Sequence changes in a nanobody directed at the Pescadillo BRCT domain

The target is the BRCT domain of the Pescadillo homolog from Cryptococcus neoformans var. neoformans serotype D.

Target sequence: RQNLLFSPYTFYLSRETSSRTWEFVVRAMGGKVITSLTAPTPADAPNADSITHVIIDRPITVERMREMEAGRKWVWIQPQWVADCVNKQKIISSEGYGP

Starting nanobody, numbered sequentially along its chain: QVQLQESGGGLVQPGSSLRLSCAASGFTFSNYNMHWVRQAPGKGPEWVSSISSDGSSKNYATSVKGRFSISRDNPSKTLYLQMNSLRPEDSAVYYCARLPSGDDDDYDNGFGYRGQGTQVTVSS

Modelled complex:
Amino acid sequence: RQNLLFSPYTFYLSRETSSRTWEFVVRAMGGKVITSLTAPTPADAPNADSITHVIIDRPITVERMREMEAGRKWVWIQPQWVADCVNKQKIISSEGYGP
Amino acid sequence: QVQLQESGGGLVQPGSSLRLSCAASGFTFSNYNMHWVRQAPGKGPEWVSSISSDGSSKNYATSVKGRFSISRDNPSKTLYLQMNSLRPEDSAVYYCARLPSGDDDDYDNGFGYRGQGTQVTVSS
């Protein structure tokens, strides 16, 4: 077993980002994936406590994010952050990649 | 439309070398970082190597570092993977891949950002 860039992370892929490409990339880098086909929102996931990042590419209010988190701490982030991390082969700052 | 086509796989013995090629079309190849990913039967995909758009930065998975070498030729829109000292655990379908960007409308259904793959089988 190899430690890869996303090995510590579990990603929820929102509906607008749930594509075979993003699933493939995240899994290729060792990350776990939950999609909107399995759970309509990240809060619906049976393993929601394991989520580290919610990949989203649409507007969302801070109020709505807090509702879904229900006390959990997730990083809400655009799919471009995933691509940029992989292209640089390092976990980069999330600054500028929020919804 | 984005197209990627891998070639150069085959059946070889342990310790052998192979050179994989990936022909790209339908996008400005020299603007994109490129990646090799492999997938063995019944396993999830495994990232192998990346190369920056101008070829100046290269990265490798620890399982292949020192044995594999990634390169590209931007004028011919071709990505390469030189695989030396092949082992049975390197057996997989190898794909070249291009990641989408936030400003990129090239998203495709299913495998639009990777090709069909080329089979590499390493066995005695």

All structures and binding outcomes described here are predictions from a modeled interface, and none has been measured.

The first round introduces N33F/G110A, in CDR1 and CDR3 of the nanobody, and is predicted to weaken binding severely. In the starting design, binder N33 rests against target N87, while binder G110 only grazes target T21. The variant cannot be placed reliably on the target, so its contacts are unknown. A phenyl ring may be too large for the space beside N87, but the effects of the two changes cannot be separated. The starting design remains the parent sequence.

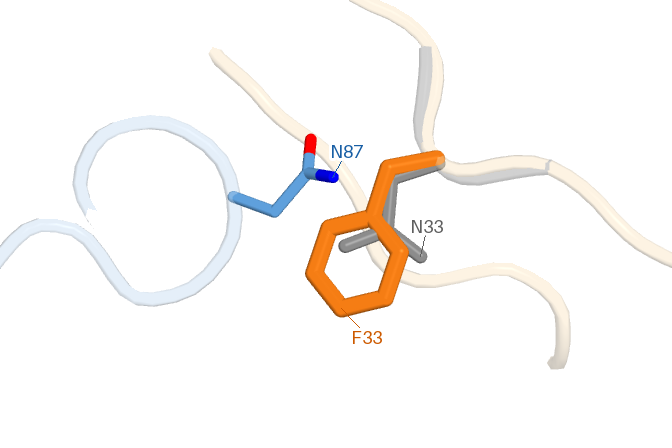
N33F near target N87, with the variant laid onto the parent's pose, the old side chain in gray, the new one in orange and the target residue in blue. Throughout, dashed lines are the polar contacts of just the one model drawn; the text follows the consensus of the predictions, so the two can differ.

Round two makes G110D/G112F in CDR3, a pair expected to enhance affinity. Binder G112 has no persistent contact, whereas F112 lies against T21, F24 and V25 on a target helix. D110 finds no steady partner. Elsewhere in the loop, binder P100 gains contact with target A83 and a backbone hydrogen bond to N87, while binder G102 loses its backbone bond to target Q80. Covering a largely nonpolar patch with an aromatic ring is a plausible source of the gain, although neither change is tested alone. Both enter the parent sequence.

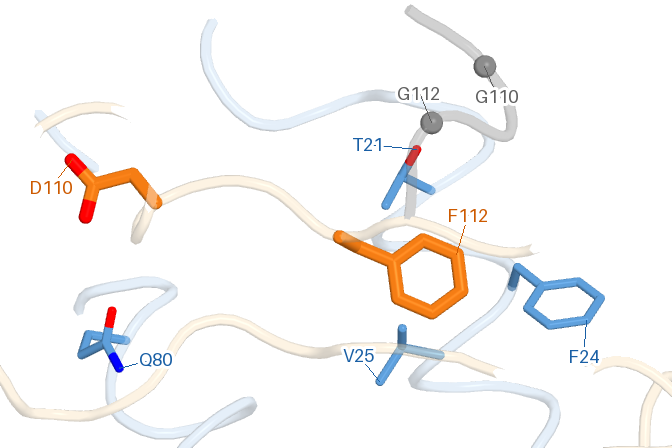
G110D/G112F with target T21, F24, V25 and Q80, the old binder laid onto the new pose.

In round three, N33S/F112S is predicted to destabilize the complex greatly. The parent's N33 touches target N87 and hydrogen bonds to its backbone. S33 remains against N87 and forms hydrogen bonds with both it and the backbone of target V86. Binder S112, however, retains none of the phenylalanine's contacts with target T21, F24 and V25, and the pose shifts. The added polar bonds apparently cannot make up for the lost hydrophobic packing, perhaps because such bonds largely replace ones already made with water.

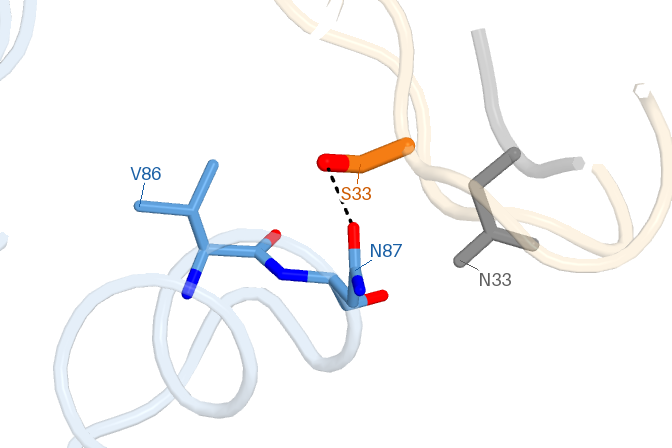
N33S beside target V86 and N87.

The CDR3 changes P100L/S101T, in round four, are inferior by the score. In the parent, P100 sits against target W22 and A83 and makes a backbone hydrogen bond to N87, while the backbone of binder S101 bonds to target Q80. Afterward, L100 only brushes A83 and N87, and T101 only brushes Q80 and N87. Binder N33 also loses its packing against N87, and new contacts from binder E46 and S63 to target Q2 do not compensate. Proline restricts the backbone and may hold this stretch in a shape that suits the target, though the threonine could also contribute to the loss.

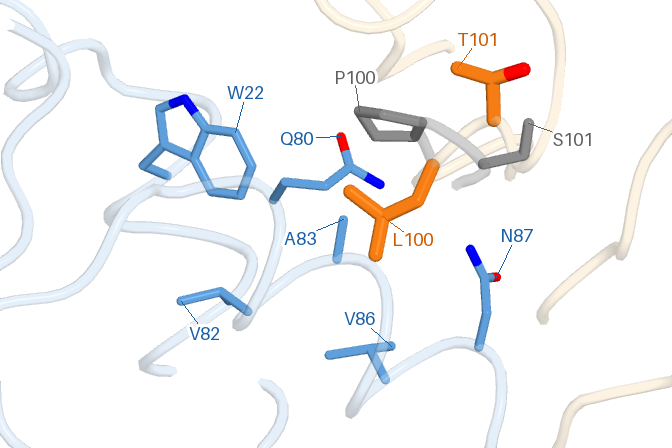
P100L/S101T among target W22, Q80, V82, A83, V86 and N87.

Round five combines N33L/S101G and is expected to reduce affinity sharply. Binder L33 still meets target N87, but its hydrocarbon side chain cannot reproduce the asparagine's hydrogen bond. Binder G101 loses the backbone bond to target Q80 and keeps only glancing contact with Q80 and N87. Since glycine has the same backbone bonding groups as serine, that loss may reflect a looser loop. The parent sequence is unchanged.

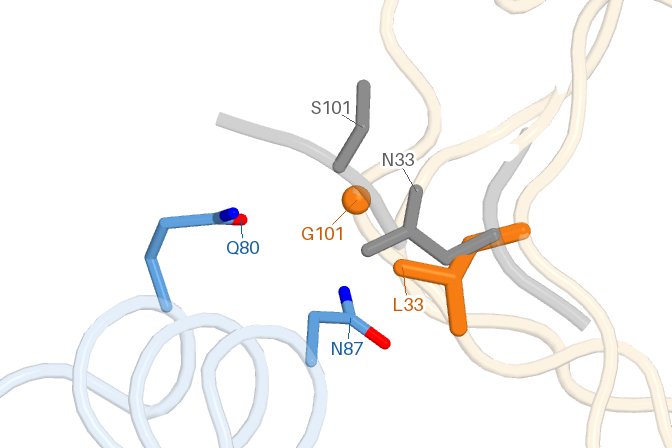
N33L/S101G with target Q80 and N87.

With N33F/P100I, round six is predicted to be highly damaging. The nanobody adopts a different pose, in which F33 leaves target N87 for L4, L5 and M29 and makes a backbone hydrogen bond to target Q89. Binder I100 scarcely reaches N87, giving up the proline's backbone bond and its packing against target W22 and A83. The ring thus finds nonpolar neighbors, but in an arrangement that sacrifices established contacts. Both variants containing F33 fare badly, although each carries a second change.

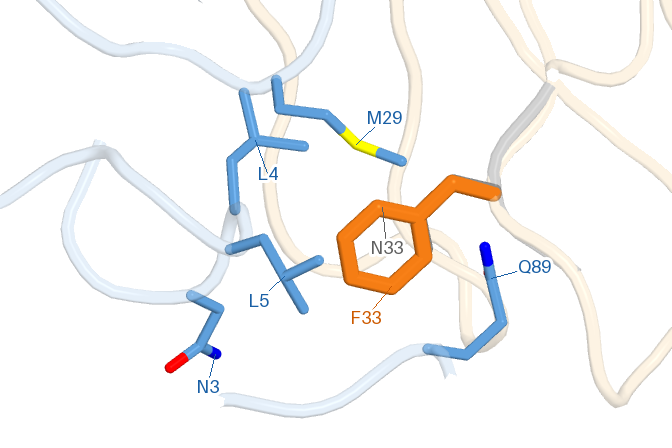
N33F with target N3, L4, L5, M29 and Q89, the old binder laid onto the new pose.

Round seven tests N33L alone, which is predicted to weaken binding. Binder L33 again keeps the contact with target N87 and loses the hydrogen bond to its backbone. The cost could come from the missing bond or from a poor fit of leucine's shape. It is smaller than in round five, which used the same parent, implying that S101G adds a penalty of its own alongside L33.

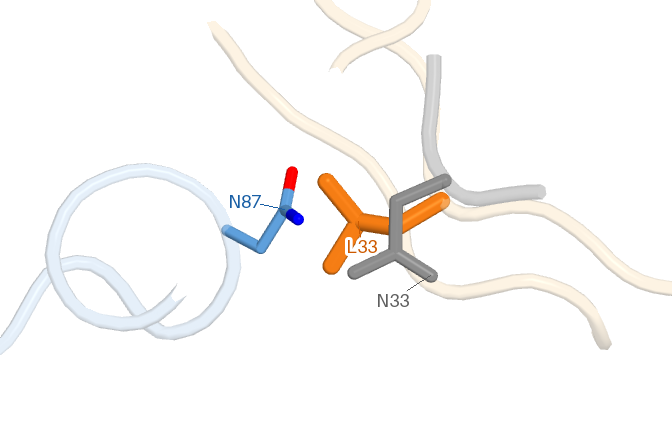
N33L next to target N87.

In round eight, the single CDR3 change D105Y is predicted to be advantageous. Neither the aspartate nor the tyrosine holds a steady contact with the target, so the contacts do not explain the result. The position lies within a run of aspartates in the binder, and removing one charge might alter the loop's shape or electrostatics, but this is conjecture. Y105 joins D110 and F112 in the parent sequence.

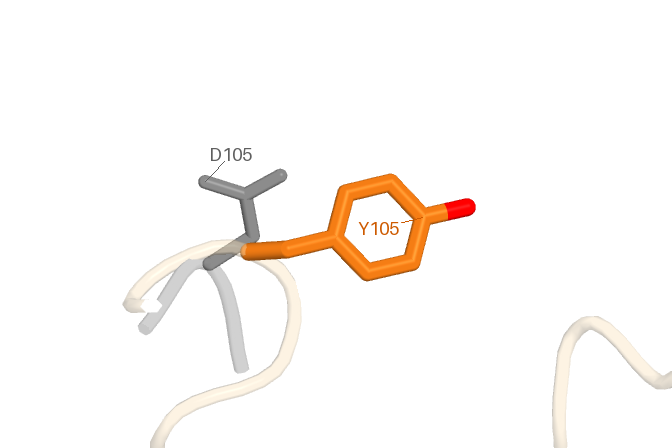
D105Y, with no target residue near enough to be drawn.

Round nine places L99K/G102Y in CDR3 and is predicted to destabilize the complex severely. The parent's L99 lies against target A83 and V86, and its G102 makes only marginal contact with target Q80. No dependable pose emerges for the variant. Burying a charged lysine against two nonpolar side chains would be costly, and tyrosine may not fit where glycine does, so either change could be responsible.

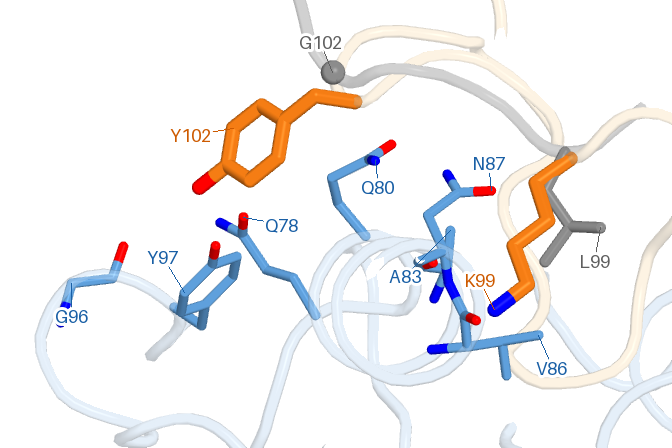
L99K/G102Y laid onto the parent's pose, with target residues including Q80, A83, V86 and N87.

S101Y, the change in round ten, is far inferior by the score. In the current parent, S101 lightly touches target Q80, D84 and N87. Y101 has no lasting contact at all, although binder Y105 now reaches Q80. The loss of such light contacts hardly accounts for so large an effect. One possibility is that the bulky ring cannot be housed along this polar edge of the target and disturbs the loop.

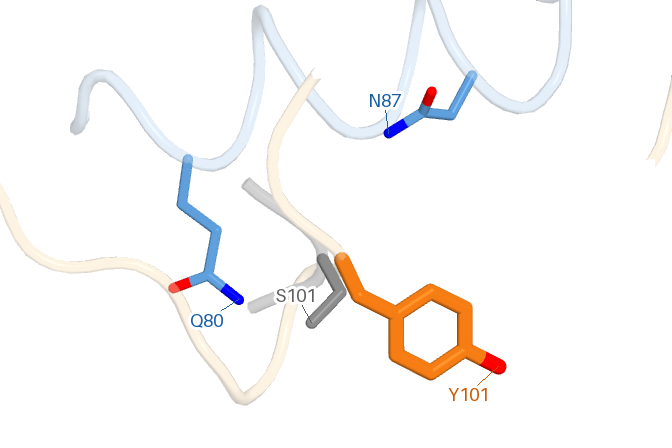
S101Y near target Q80 and N87.

Round eleven brings N33V/S101Q, which is predicted to strengthen binding. Binder V33 stays against target N87 without the asparagine's hydrogen bond, and binder Q101 only skims target Q80 and N87. The new contacts arise farther along CDR3, where Y107 meets target D57 and D110 both touches and hydrogen bonds to target T21. The benefit may therefore come from a resettling of the loop, and it cannot be assigned to either change. The hydrogen bond at position 33 is evidently dispensable in this setting, and compact valine may fit where leucine does so less well. Both changes are carried forward.

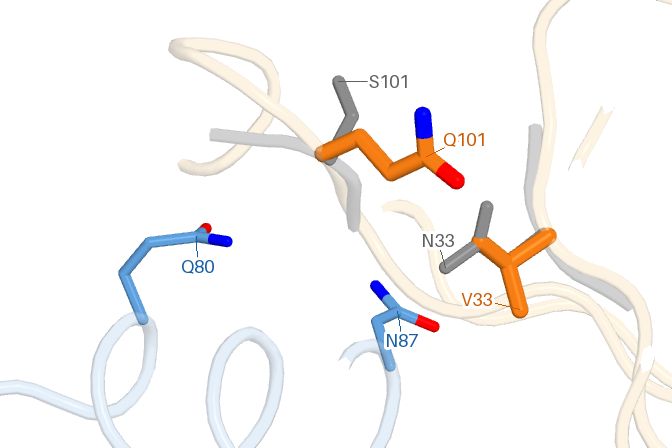
N33V/S101Q beside target Q80 and N87.

In round twelve, H35F/S50K in CDR1 and CDR2 is expected to reduce affinity greatly. The parent's H35 rests on target V86 and hydrogen bonds to N87, while its S50 just reaches target Q89. The variant's placement is too uncertain for contacts to be read. Phenylalanine preserves a ring but lacks histidine's hydrogen bonding nitrogens, and lysine would bring a long, positive side chain near target K88. Either could matter, and neither is retained.

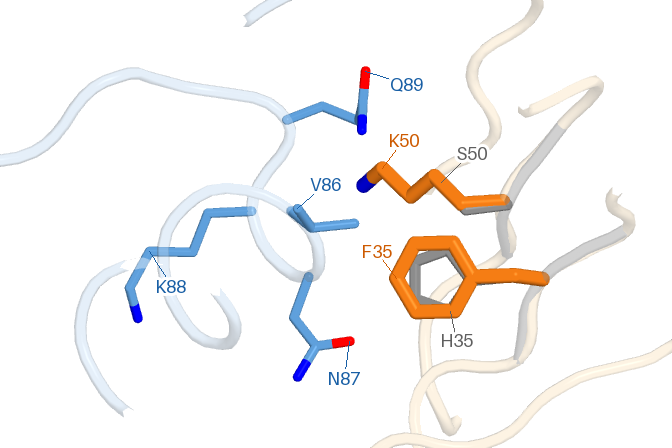
H35F/S50K laid onto the parent's pose, with target V86, N87, K88 and Q89.

Round thirteen removes two CDR3 hydroxyl groups through Y105F/Y107F, and the pair is predicted to be very damaging. In the parent, Y107 contacts target D57, and Y105 grazes D57 and Q80. The variant docks differently, with F105 against target A83 and N87 and F107 against target T21 and W22, surfaces that other binder residues cover in the parent. The hydroxyls may help keep these rings in polar surroundings, so that without them the rings compete for the center of the site.

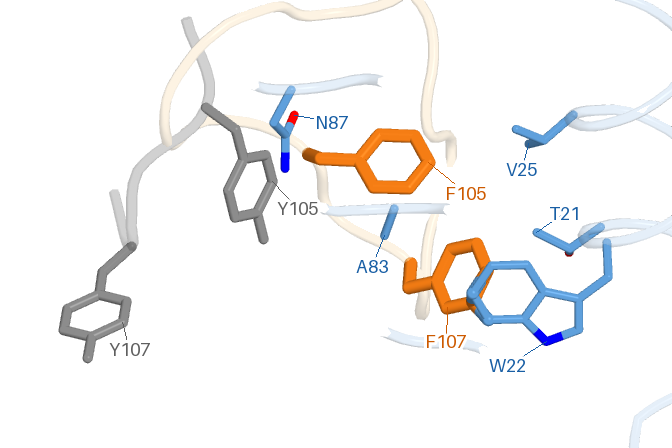
Y105F/Y107F with target T21, W22, V25, A83 and N87, the old binder laid onto the new pose.

For round fourteen, the change L99F is predicted to weaken binding. Binder F99 keeps the leucine's contact with target V86 but exchanges A83 for V25. Binder Y105 and Y107 gain contacts with target Q80 and E16, respectively, without a net benefit. Because both side chains are hydrophobic, the difference probably lies in shape, with branched leucine fitting this helical surface better than a flat, larger ring.

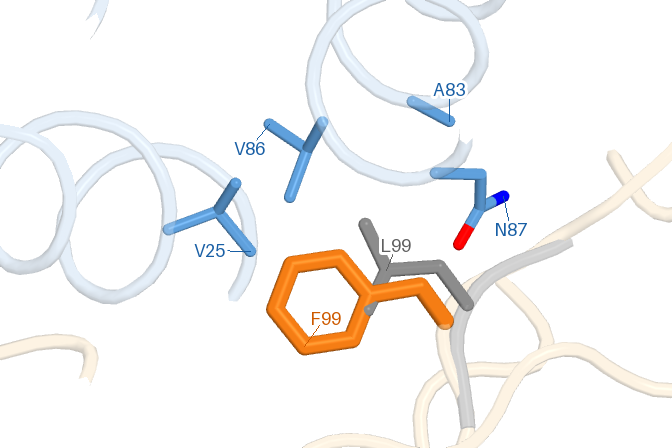
L99F among target V25, A83, V86 and N87.

Round fifteen tries Y105D/Y107S, which is inferior to the parent sequence by the score. Neither new residue holds a contact with the target, so the packing of binder Y107 on target D57 disappears, as do the light contacts of Y105. Binder D110 also ceases to pack against target T21. The result agrees with the preference for tyrosine over aspartate at position 105 in round eight, though shortening residue 107 may contribute as well.

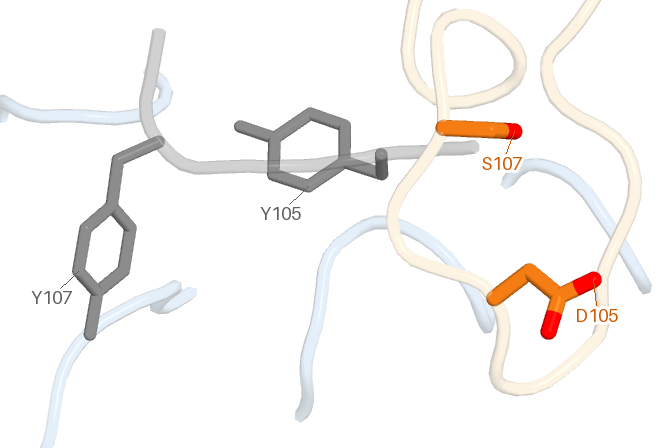
Y105D/Y107S, the old binder laid onto the new pose, with no target residue near enough to be drawn.

In round sixteen, N59H in CDR2 is predicted to be tolerated, leaving binding about the same. Histidine lies against target Q89 just as asparagine does, suggesting that either polar side chain can serve at this spot. The parent sequence keeps N59.

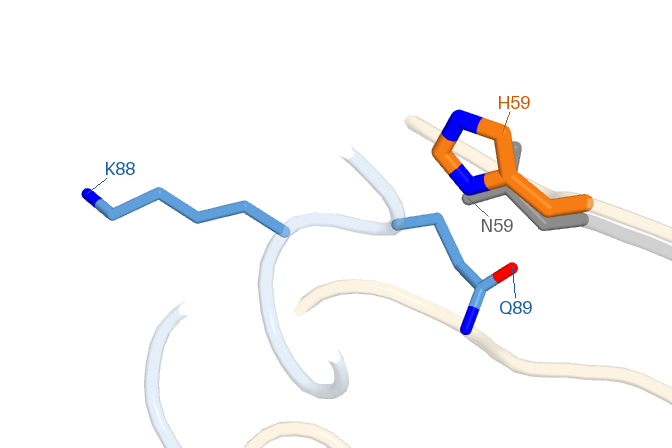
N59H near target K88 and Q89.

The best design overall is the one formed in round eleven. It carries N33V/S101Q/D105Y/G110D/G112F and is predicted to bind far more strongly than the starting nanobody, with a confidently modeled interface.

Final sequence: QVQLQESGGGLVQPGSSLRLSCAASGFTFSNYVMHWVRQAPGKGPEWVSSISSDGSSKNYATSVKGRFSISRDNPSKTLYLQMNSLRPEDSAVYYCARLPQGDDYDYDNDFFYRGQGTQVTVSS

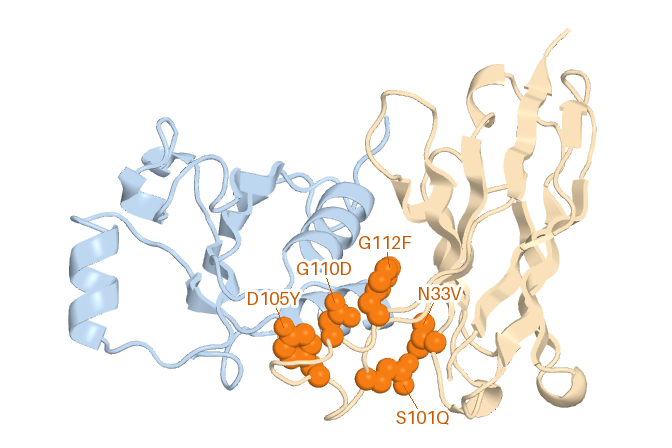
The whole final complex, with the target in pale blue, the binder in pale orange and the side chains that differ from the start as orange spheres.

Taken together, the predictions favor a binder that covers the nonpolar faces of two helical stretches of the target and makes polar contacts around them. On the first stretch, they favor an aromatic residue at binder position 112, over target T21, F24 and V25. Binder framework residues V37, P45 and R114 also meet F24, and binder W47 covers target L4, A28, M29 and Q89 with a backbone hydrogen bond to A28, although these framework positions are never varied. On the second stretch, the favored arrangement has binder L99 against target A83 and V86, binder H35 against V86 and bonded to N87, and binder P100 bridging target W22, Q80 and A83 with backbone bonds to Q80 and N87.

Around that core, the predictions favor a compact valine at binder position 33 paired with glutamine at 101, and tyrosines at 105 and 107, the latter against target D57. Binder D110 hydrogen bonds to target S18 and T21 in the final model, and position 59 accepts asparagine or histidine. The single changes argue against leucine at 33, phenylalanine at 99 and tyrosine at 101. The paired changes argue, with less certainty about each position, against phenylalanine at 33, a charge at 99, glycine at 101, removing the tyrosine hydroxyls at 105 and 107, and replacing H35, P100 or F112.